Mutating a nanobody against a halobacterial sulfur carrier protein

The nanobody covered a largely acidic surface on the molybdopterin synthase sulfur carrier subunit from Halobacteria, made up of a helical face, a strand and neighbouring loops. Nothing here was measured: structures and binding effects alike are computational predictions.

Target sequence: MHVAFVTYATIRDSIGEKRLEREFESGTTVGAALTALADEYENLGPLLFDSDGDLRPNVNVLVDEENVRNGEGPATVLSDGATVSLAPGVAGGRR

Starting nanobody: EVQLVESGGGLVQPGGSLTLSCAASGFTVSTSYMAWYRQAPGKKRELVAGILSSGFILYMDSVKGRFTISRDNAKNSVYLQMNSLRAEDTAVYYCATLEYDGPVVLFVWGQGTLVTVSS

The predicted pose of the binder on its target:
């Protein structure tokens, strides 16, 4: 299963690449894929996750342009050819 | 050869405790991704807790404050201390690590250990 990660701002800086591609087992969730990516890039974990291990509220994770928080969150299952966008943003969409 | 062997599963009453163990071989636990996943009947396998290679620790929301992941580097093992167990914690629990081959990310799984929480 082929997955593309598209990274922005400080997340892009921590990885050093705008776009990277990885292959995962079929049925891999976005949460599992992000833990694997954070394992590969050791500065990424603190940028994505808080000290309790939750995805930080100021981090936007989009799977095929849909924010995972609007659906199943980290349990969202990735499809072959999925694009996962990782962007730091304004938590909660400040007015 | 990378191998993971889980143990410690069993039948436990609601509110009870269990300690799961994962003995690793073929690699060093202290510098590796180690995680516990679980799969309940008819459900997808889900992350429960993890320790990243950096030492960063993660928990799923429903287990925070009840489960603790830890490692014993001398025994090359990872543990999941499960307290205040509930019926919804009933699942097969899997220990996992990662192997990387260029762009390929492989989860390596143990055989699993069954935890049943029931009266």

Numbering is sequential along each chain and follows no antibody scheme. In the starting model, binder Y33 in CDR1 hydrogen-bonded to target T35, while binder S53 in CDR2 and Y100 in CDR3 both hydrogen-bonded to target D39, one helical turn away. Binder F56 and L58 lay against target F49. The backbones of binder P103 and V105 paired with the target strand at E23. Each trial mutated the best nanobody so far, called the reference, and was compared with it.

Trial 1, F56N, was predicted to impair binding and was dropped. The CDR2 phenylalanine had rested on target G45 and F49, whereas asparagine only grazed target G45 and P46. Binder K64 also lost its hydrogen bond to the backbone of target D52. A polar amide was probably a poor cover for this nonpolar patch.

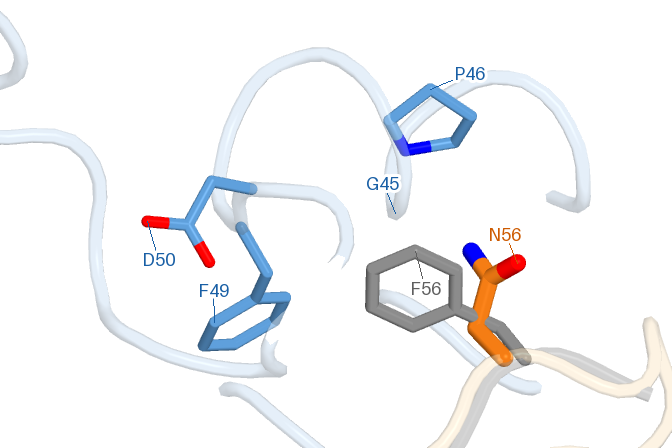
F56N beside target G45, P46, F49 and D50, with the old side chain gray, the new one orange and target residues blue. Throughout, dashed lines are the polar contacts of just the one model drawn; the description keeps to bonds found in a majority of the models.

Trial 2 combined F56R, P103R and V104R and ranked far lower. The nanobody could no longer be placed reliably, so there were no new contacts to read. The arginines replaced residues that had met target F49 and E23. Adding positive charge against an acidic target was evidently not enough, though no single mutation could be blamed.

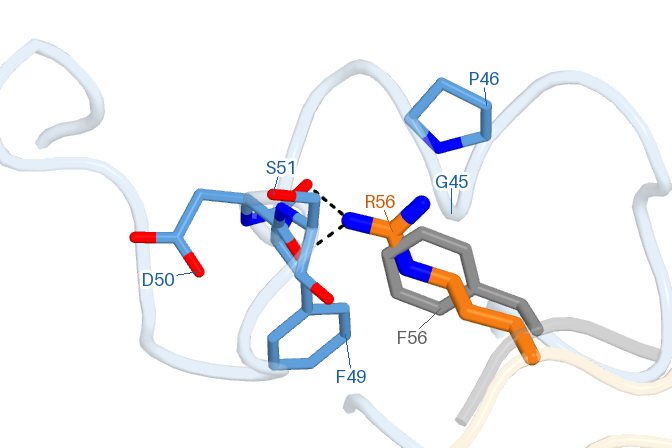
F56R with target G45, P46, F49, D50 and S51.

In trial 3, L58I, L98F and Y100T were expected to reduce affinity sharply. The two leucines had touched target T35, F49 and G53, and target A36 and D39, respectively, while the tyrosine had hydrogen-bonded to the helix. The variant gave no dependable complex. Altered packing and shorter reach at binder position 100 were possible causes, but could not be separated.

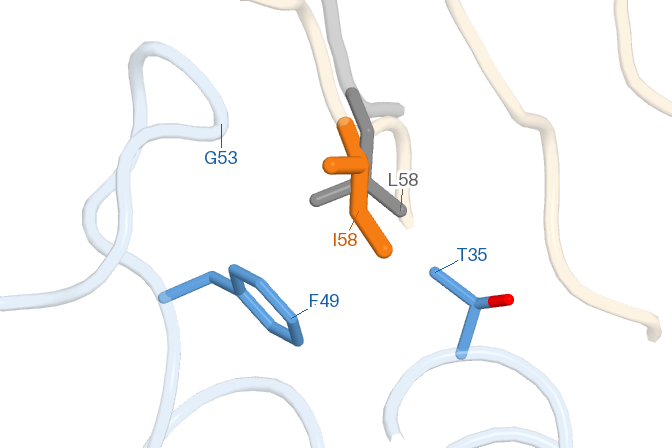
L58I among target T35, F49 and G53.

P103D, in trial 4, left predicted binding about the same. Aspartate kept the backbone hydrogen bond to target E23 and added packing and a salt bridge with target R22. Elsewhere, binder L52 and F107 gained packing, while binder K64 and Y100 lost hydrogen bonds to the target backbone. These effects may have cancelled, and proline was retained.

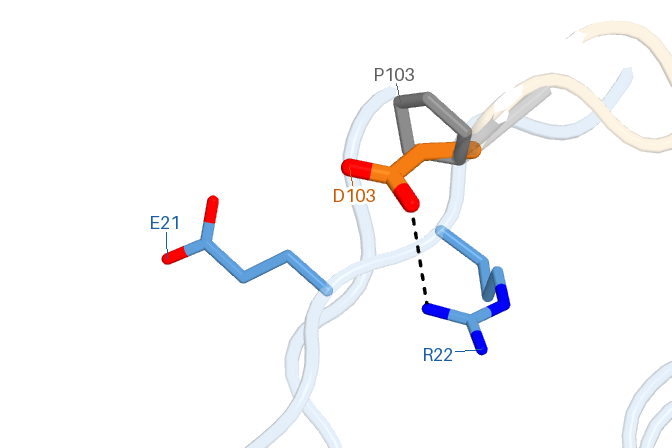
P103D next to target E21 and R22.

Trial 5 introduced F107L, and the variant was predicted to bind much more weakly. This CDR3 phenylalanine had sat against target A32, with a hydrogen bond from its backbone to target E25. With leucine, the binding position became uncertain. Since leucine is also hydrophobic and offers the same backbone, the ring's size or flat shape probably mattered.

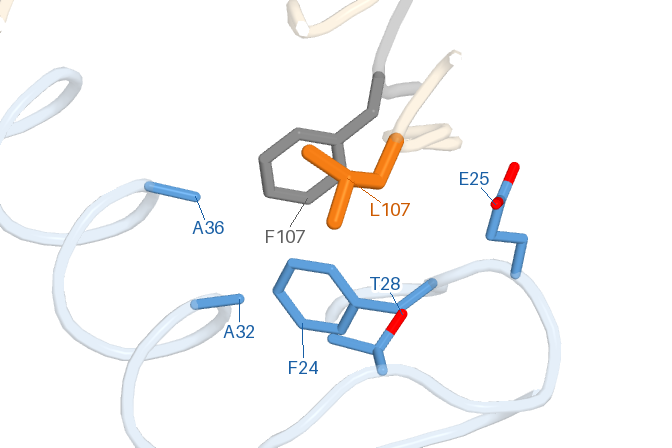
F107L with target F24, E25, T28, A32 and A36.

Trial 6, L58V, was predicted to improve binding and became the reference. The shorter CDR2 side chain left target T35 but stayed on target F49 and G53. Its neighbour Y59 gained a backbone-to-backbone hydrogen bond with target G53, suggesting that valine let the chains approach more closely. Binder K64 traded its hydrogen bond to target D52 for packing against target D54, and binder P103 reached target R22.

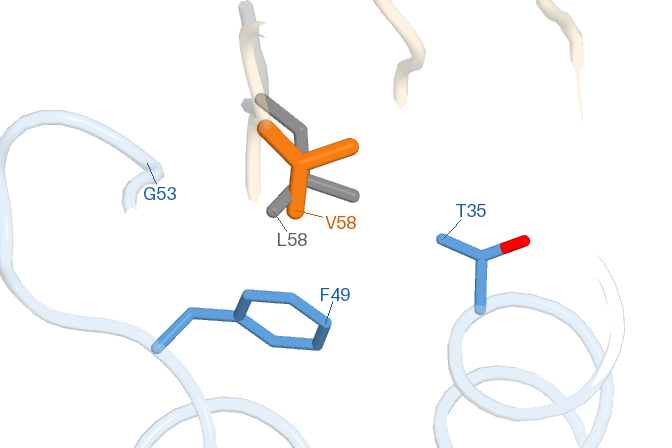
L58V among target T35, F49 and G53.

With S54R, trial 7 ranked lower. The CDR2 serine had only brushed target E42. Arginine packed against that glutamate and hydrogen-bonded to the backbone of target D39. These added contacts did not explain the decline, and the mutation was not kept.

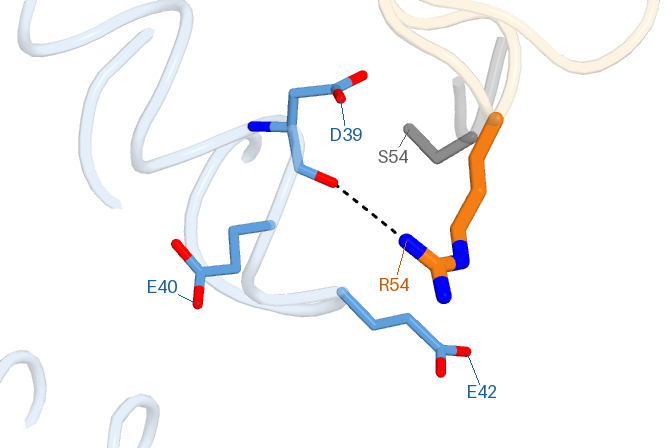
S54R near target D39, E40 and E42.

Trial 8 combined S54H, I57Y and L98I and was predicted to bind more tightly, so all three entered the reference. Histidine hydrogen-bonded to the backbone of target D39 and lay against target D39 and E42. Binder position 57 still hardly met target G53, and position 98 stayed on target A36. Binder V58 gained contact with target T35, while binder K44 lost a salt bridge to target E72. Histidine's contacts were the most visible change, but arginine had made similar ones without benefit, so the credit belonged to the set.

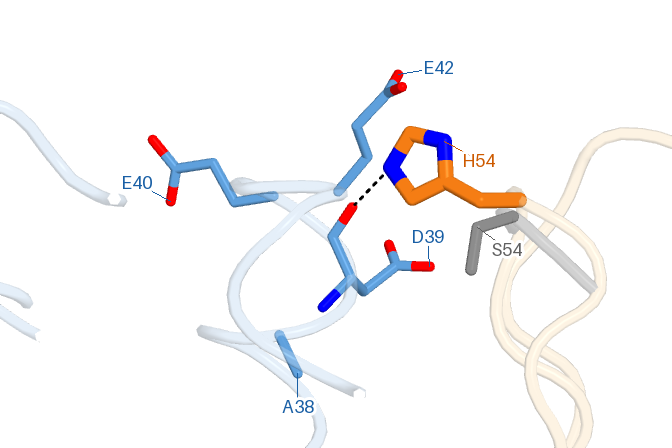
S54H near target A38, D39, E40 and E42.

V58Y, in trial 9, was expected to reduce affinity greatly. Tyrosine touched target T35 and F49 just as valine had, so the contact partners alone gave no explanation. Together with the earlier gain from shortening leucine, the result suggested that this site had little room for bulk.

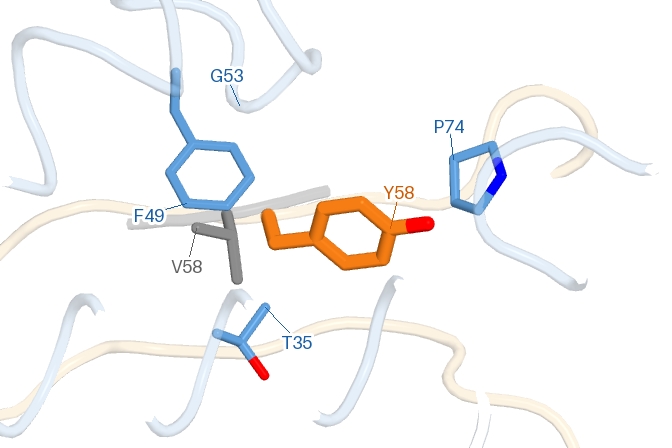
V58Y with target T35, F49, G53 and P74.

Trial 10 made Y33D, Y57H and V104I and ranked far below the reference. No trustworthy arrangement of the complex emerged. Binder Y33 had hydrogen-bonded to target T35 and covered target D39, so aspartate there would both remove a ring and bring like charges together. That was a plausible cause, although the mutations near target G53 and E23 could have contributed.

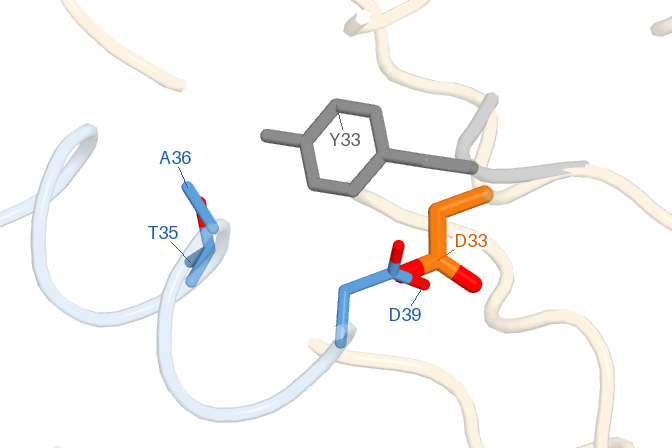
Y33D laid onto the reference pose, with target T35, A36 and D39.

In trial 11, Y100K, V104Y and V105Y were predicted to impair binding. Lysine exchanged hydrogen bonds to target A36 and D39 for a salt bridge with target E40, and came close to the positive target R22. Binder Y104 stayed on target E23. Binder Y105 kept the strand pairing, reached target A36 and hydrogen-bonded to target E40. The lost bonds and charge repulsion may have outweighed these additions, and the reference stood.

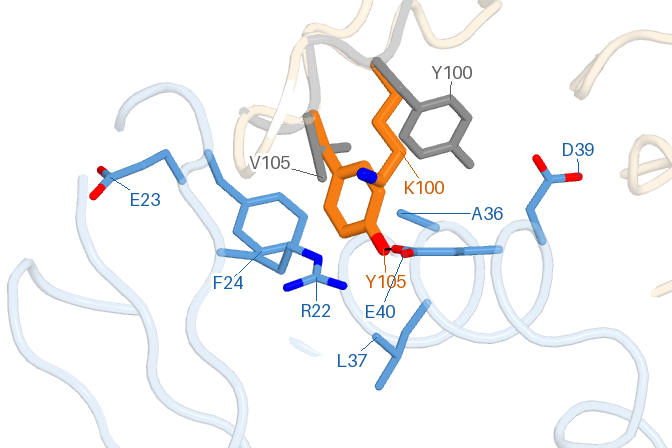
V105Y and Y100K with target R22, E23, F24, A36, D39 and E40.

Trial 12, P103E, was predicted to bind far more weakly and was set aside. Proline had rested on target R22 and paired with the backbone of target E23, but the glutamate variant could not be positioned with confidence. Lost proline rigidity was an incomplete explanation, because aspartate had been tolerated here in the starting design.

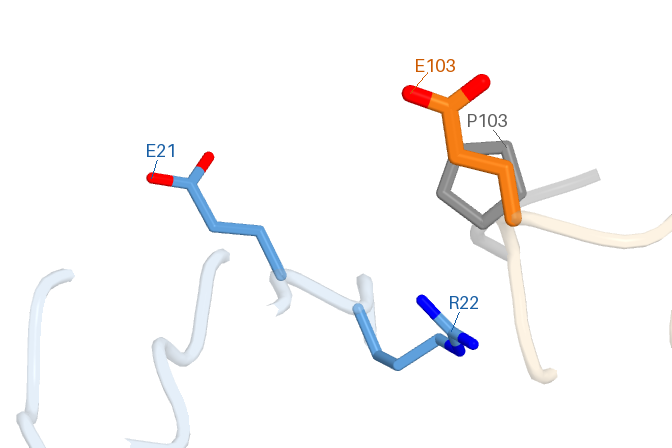
P103E next to target E21 and R22.

S53G, in trial 13, ranked about level with the reference. The side-chain hydrogen bond to target D39 disappeared while the one from the binder backbone remained, implying that the hydroxyl added little. Serine stayed in place.

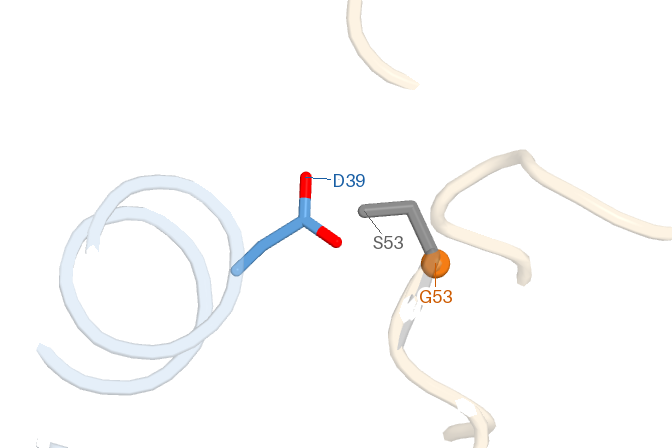
S53G beside target D39.

Trial 14 brought together Y33E, Y57I and V58L and was expected to reduce affinity severely. Its binding geometry was unresolved. An acid again replaced the tyrosine facing target D39, but the other mutations restored starting residues, including the leucine that valine had outranked. More than one change could have been responsible.

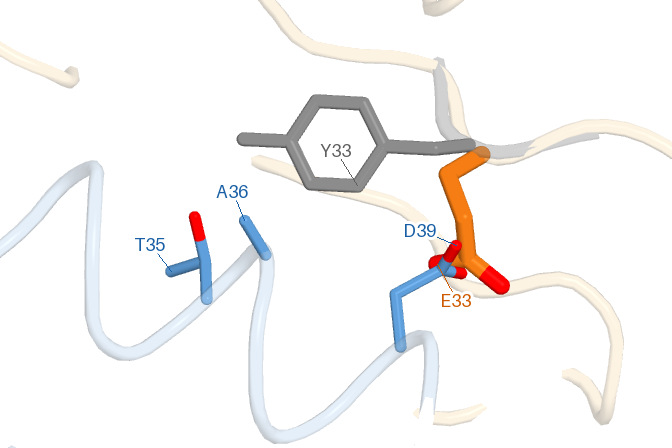
Y33E laid onto the reference pose, with target T35, A36 and D39.

Y33A, L52I and S53V, in trial 15, ranked much lower. All three original residues had contacted target D39, and binder L52 had also lain on target T35 and A38. No reliable model of the complex remained. Reshaping so much of the surface facing the helix probably spoiled the fit, even with no added charge.

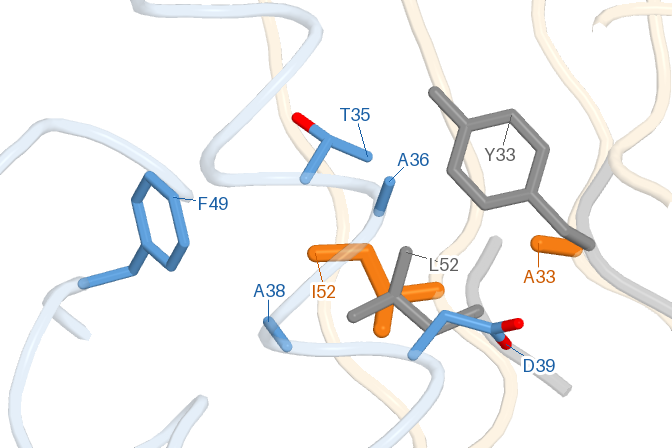
L52I and Y33A with target T35, A36, A38, D39 and F49.

Trial 16 combined F56T, Y100H and P103E, was expected to enhance affinity, and became the reference. Threonine held target G45 and F49, perhaps through its methyl group, but left target P46. Histidine kept a hydrogen bond to target D39, lost the one to target A36 and packed against target E40. Glutamate preserved proline's contacts with target R22 and E23. Binder I98 and F107 gained packing on target D39 and E25, respectively, while binder H54 and K64 lost packing on target D39 and D52. P103E alone had ranked far lower, so its effect appeared to depend on the accompanying mutations, for reasons the contacts did not reveal.

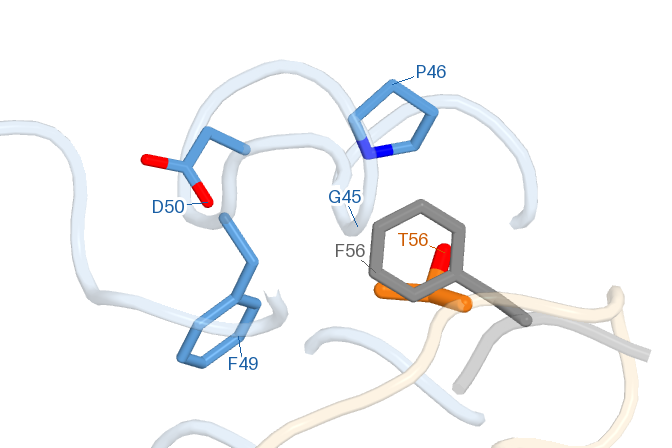
F56T beside target G45, P46, F49 and D50.

In trial 17, T56A, Y59K and V104I gave a variant predicted to bind more weakly. Alanine made no consistent contact where threonine had met target G45 and F49. Lysine kept the backbone bond to target G53 and reached target D52, and isoleucine stayed on target E23. Binder K64 and F107 lost packing on target D54 and E25, respectively. Uncovering the nonpolar patch was a likely contributor, though it was not tested alone.

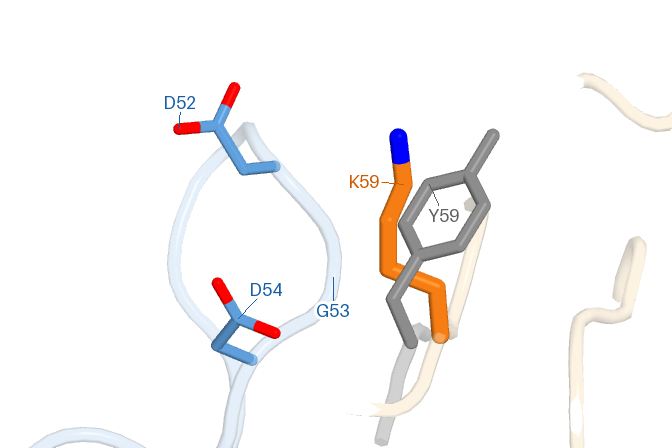
Y59K near target D52, G53 and D54.

Trial 18, with H54S, T56F and V58L, ranked far lower. Serine gave up the hydrogen bond to the backbone of target D39 and scarcely reached target E42. Phenylalanine and leucine added contacts with target P46 and G53, yet binder Y59 lost its backbone bond to target G53. That bond had appeared with L58V, which supported the idea that leucine held the chains apart, without isolating it as the cause.

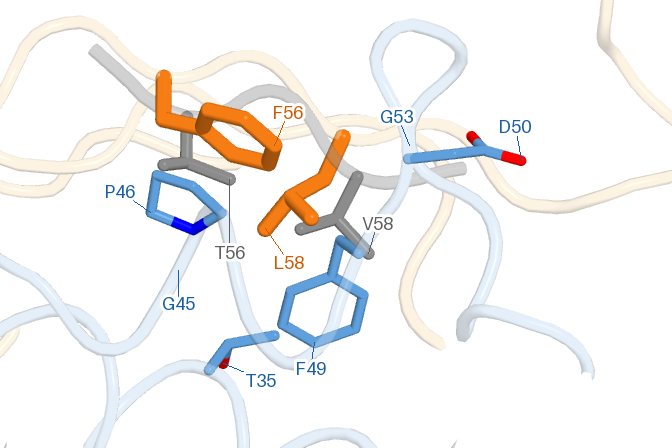
T56F and V58L with target T35, G45, P46, F49 and G53.

The best design overall came from trial 16 and carried S54H, F56T, I57Y, L58V, L98I, Y100H and P103E. It ranked far above the starting nanobody, and its interface was predicted with confidence.

Final nanobody: EVQLVESGGGLVQPGGSLTLSCAASGFTVSTSYMAWYRQAPGKKRELVAGILSHGTYVYMDSVKGRFTISRDNAKNSVYLQMNSLRAEDTAVYYCATIEHDGEVVLFVWGQGTLVTVSS

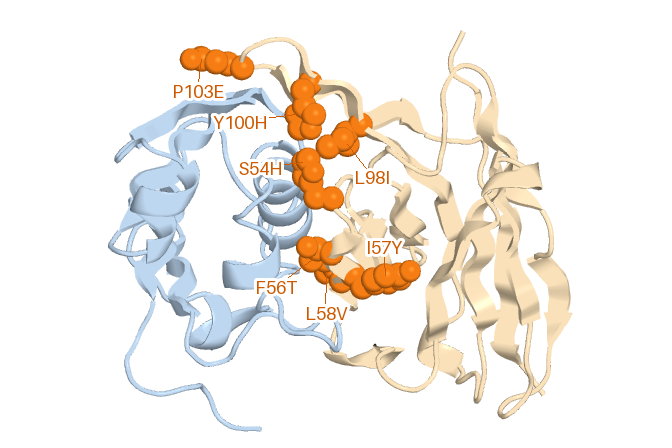
The whole final complex, with the target pale blue, the binder pale orange and side chains that differ from the start as orange spheres.

On the target helix around T35 and D39, the predictions favored hydrogen bonds surrounded by packing. The binder supplied these through tyrosine at 33, aliphatic residues at 52 and 98, a small residue at 53, and histidines at 54 and 100, although both histidines arrived in combinations. Near target F49, they favored valine at binder 58, the backbone bond from binder 59 to target G53, and a side chain at binder 56, such as threonine, that still reached the nonpolar patch. They also favored keeping binder 103 and 105 paired with the backbone of target E23, and phenylalanine at binder 107 over target A32.

The predictions argued against tyrosine or leucine at binder 58, asparagine at 56, arginine at 54 and leucine at 107. Every combination that removed binder Y33 ranked far lower, and glutamate at 103 was accepted only alongside other changes. Despite the target's acidity, no variant that added lysine or arginine ranked higher, so close fit and preserved backbone hydrogen bonds appeared to be better guides than opposite charge.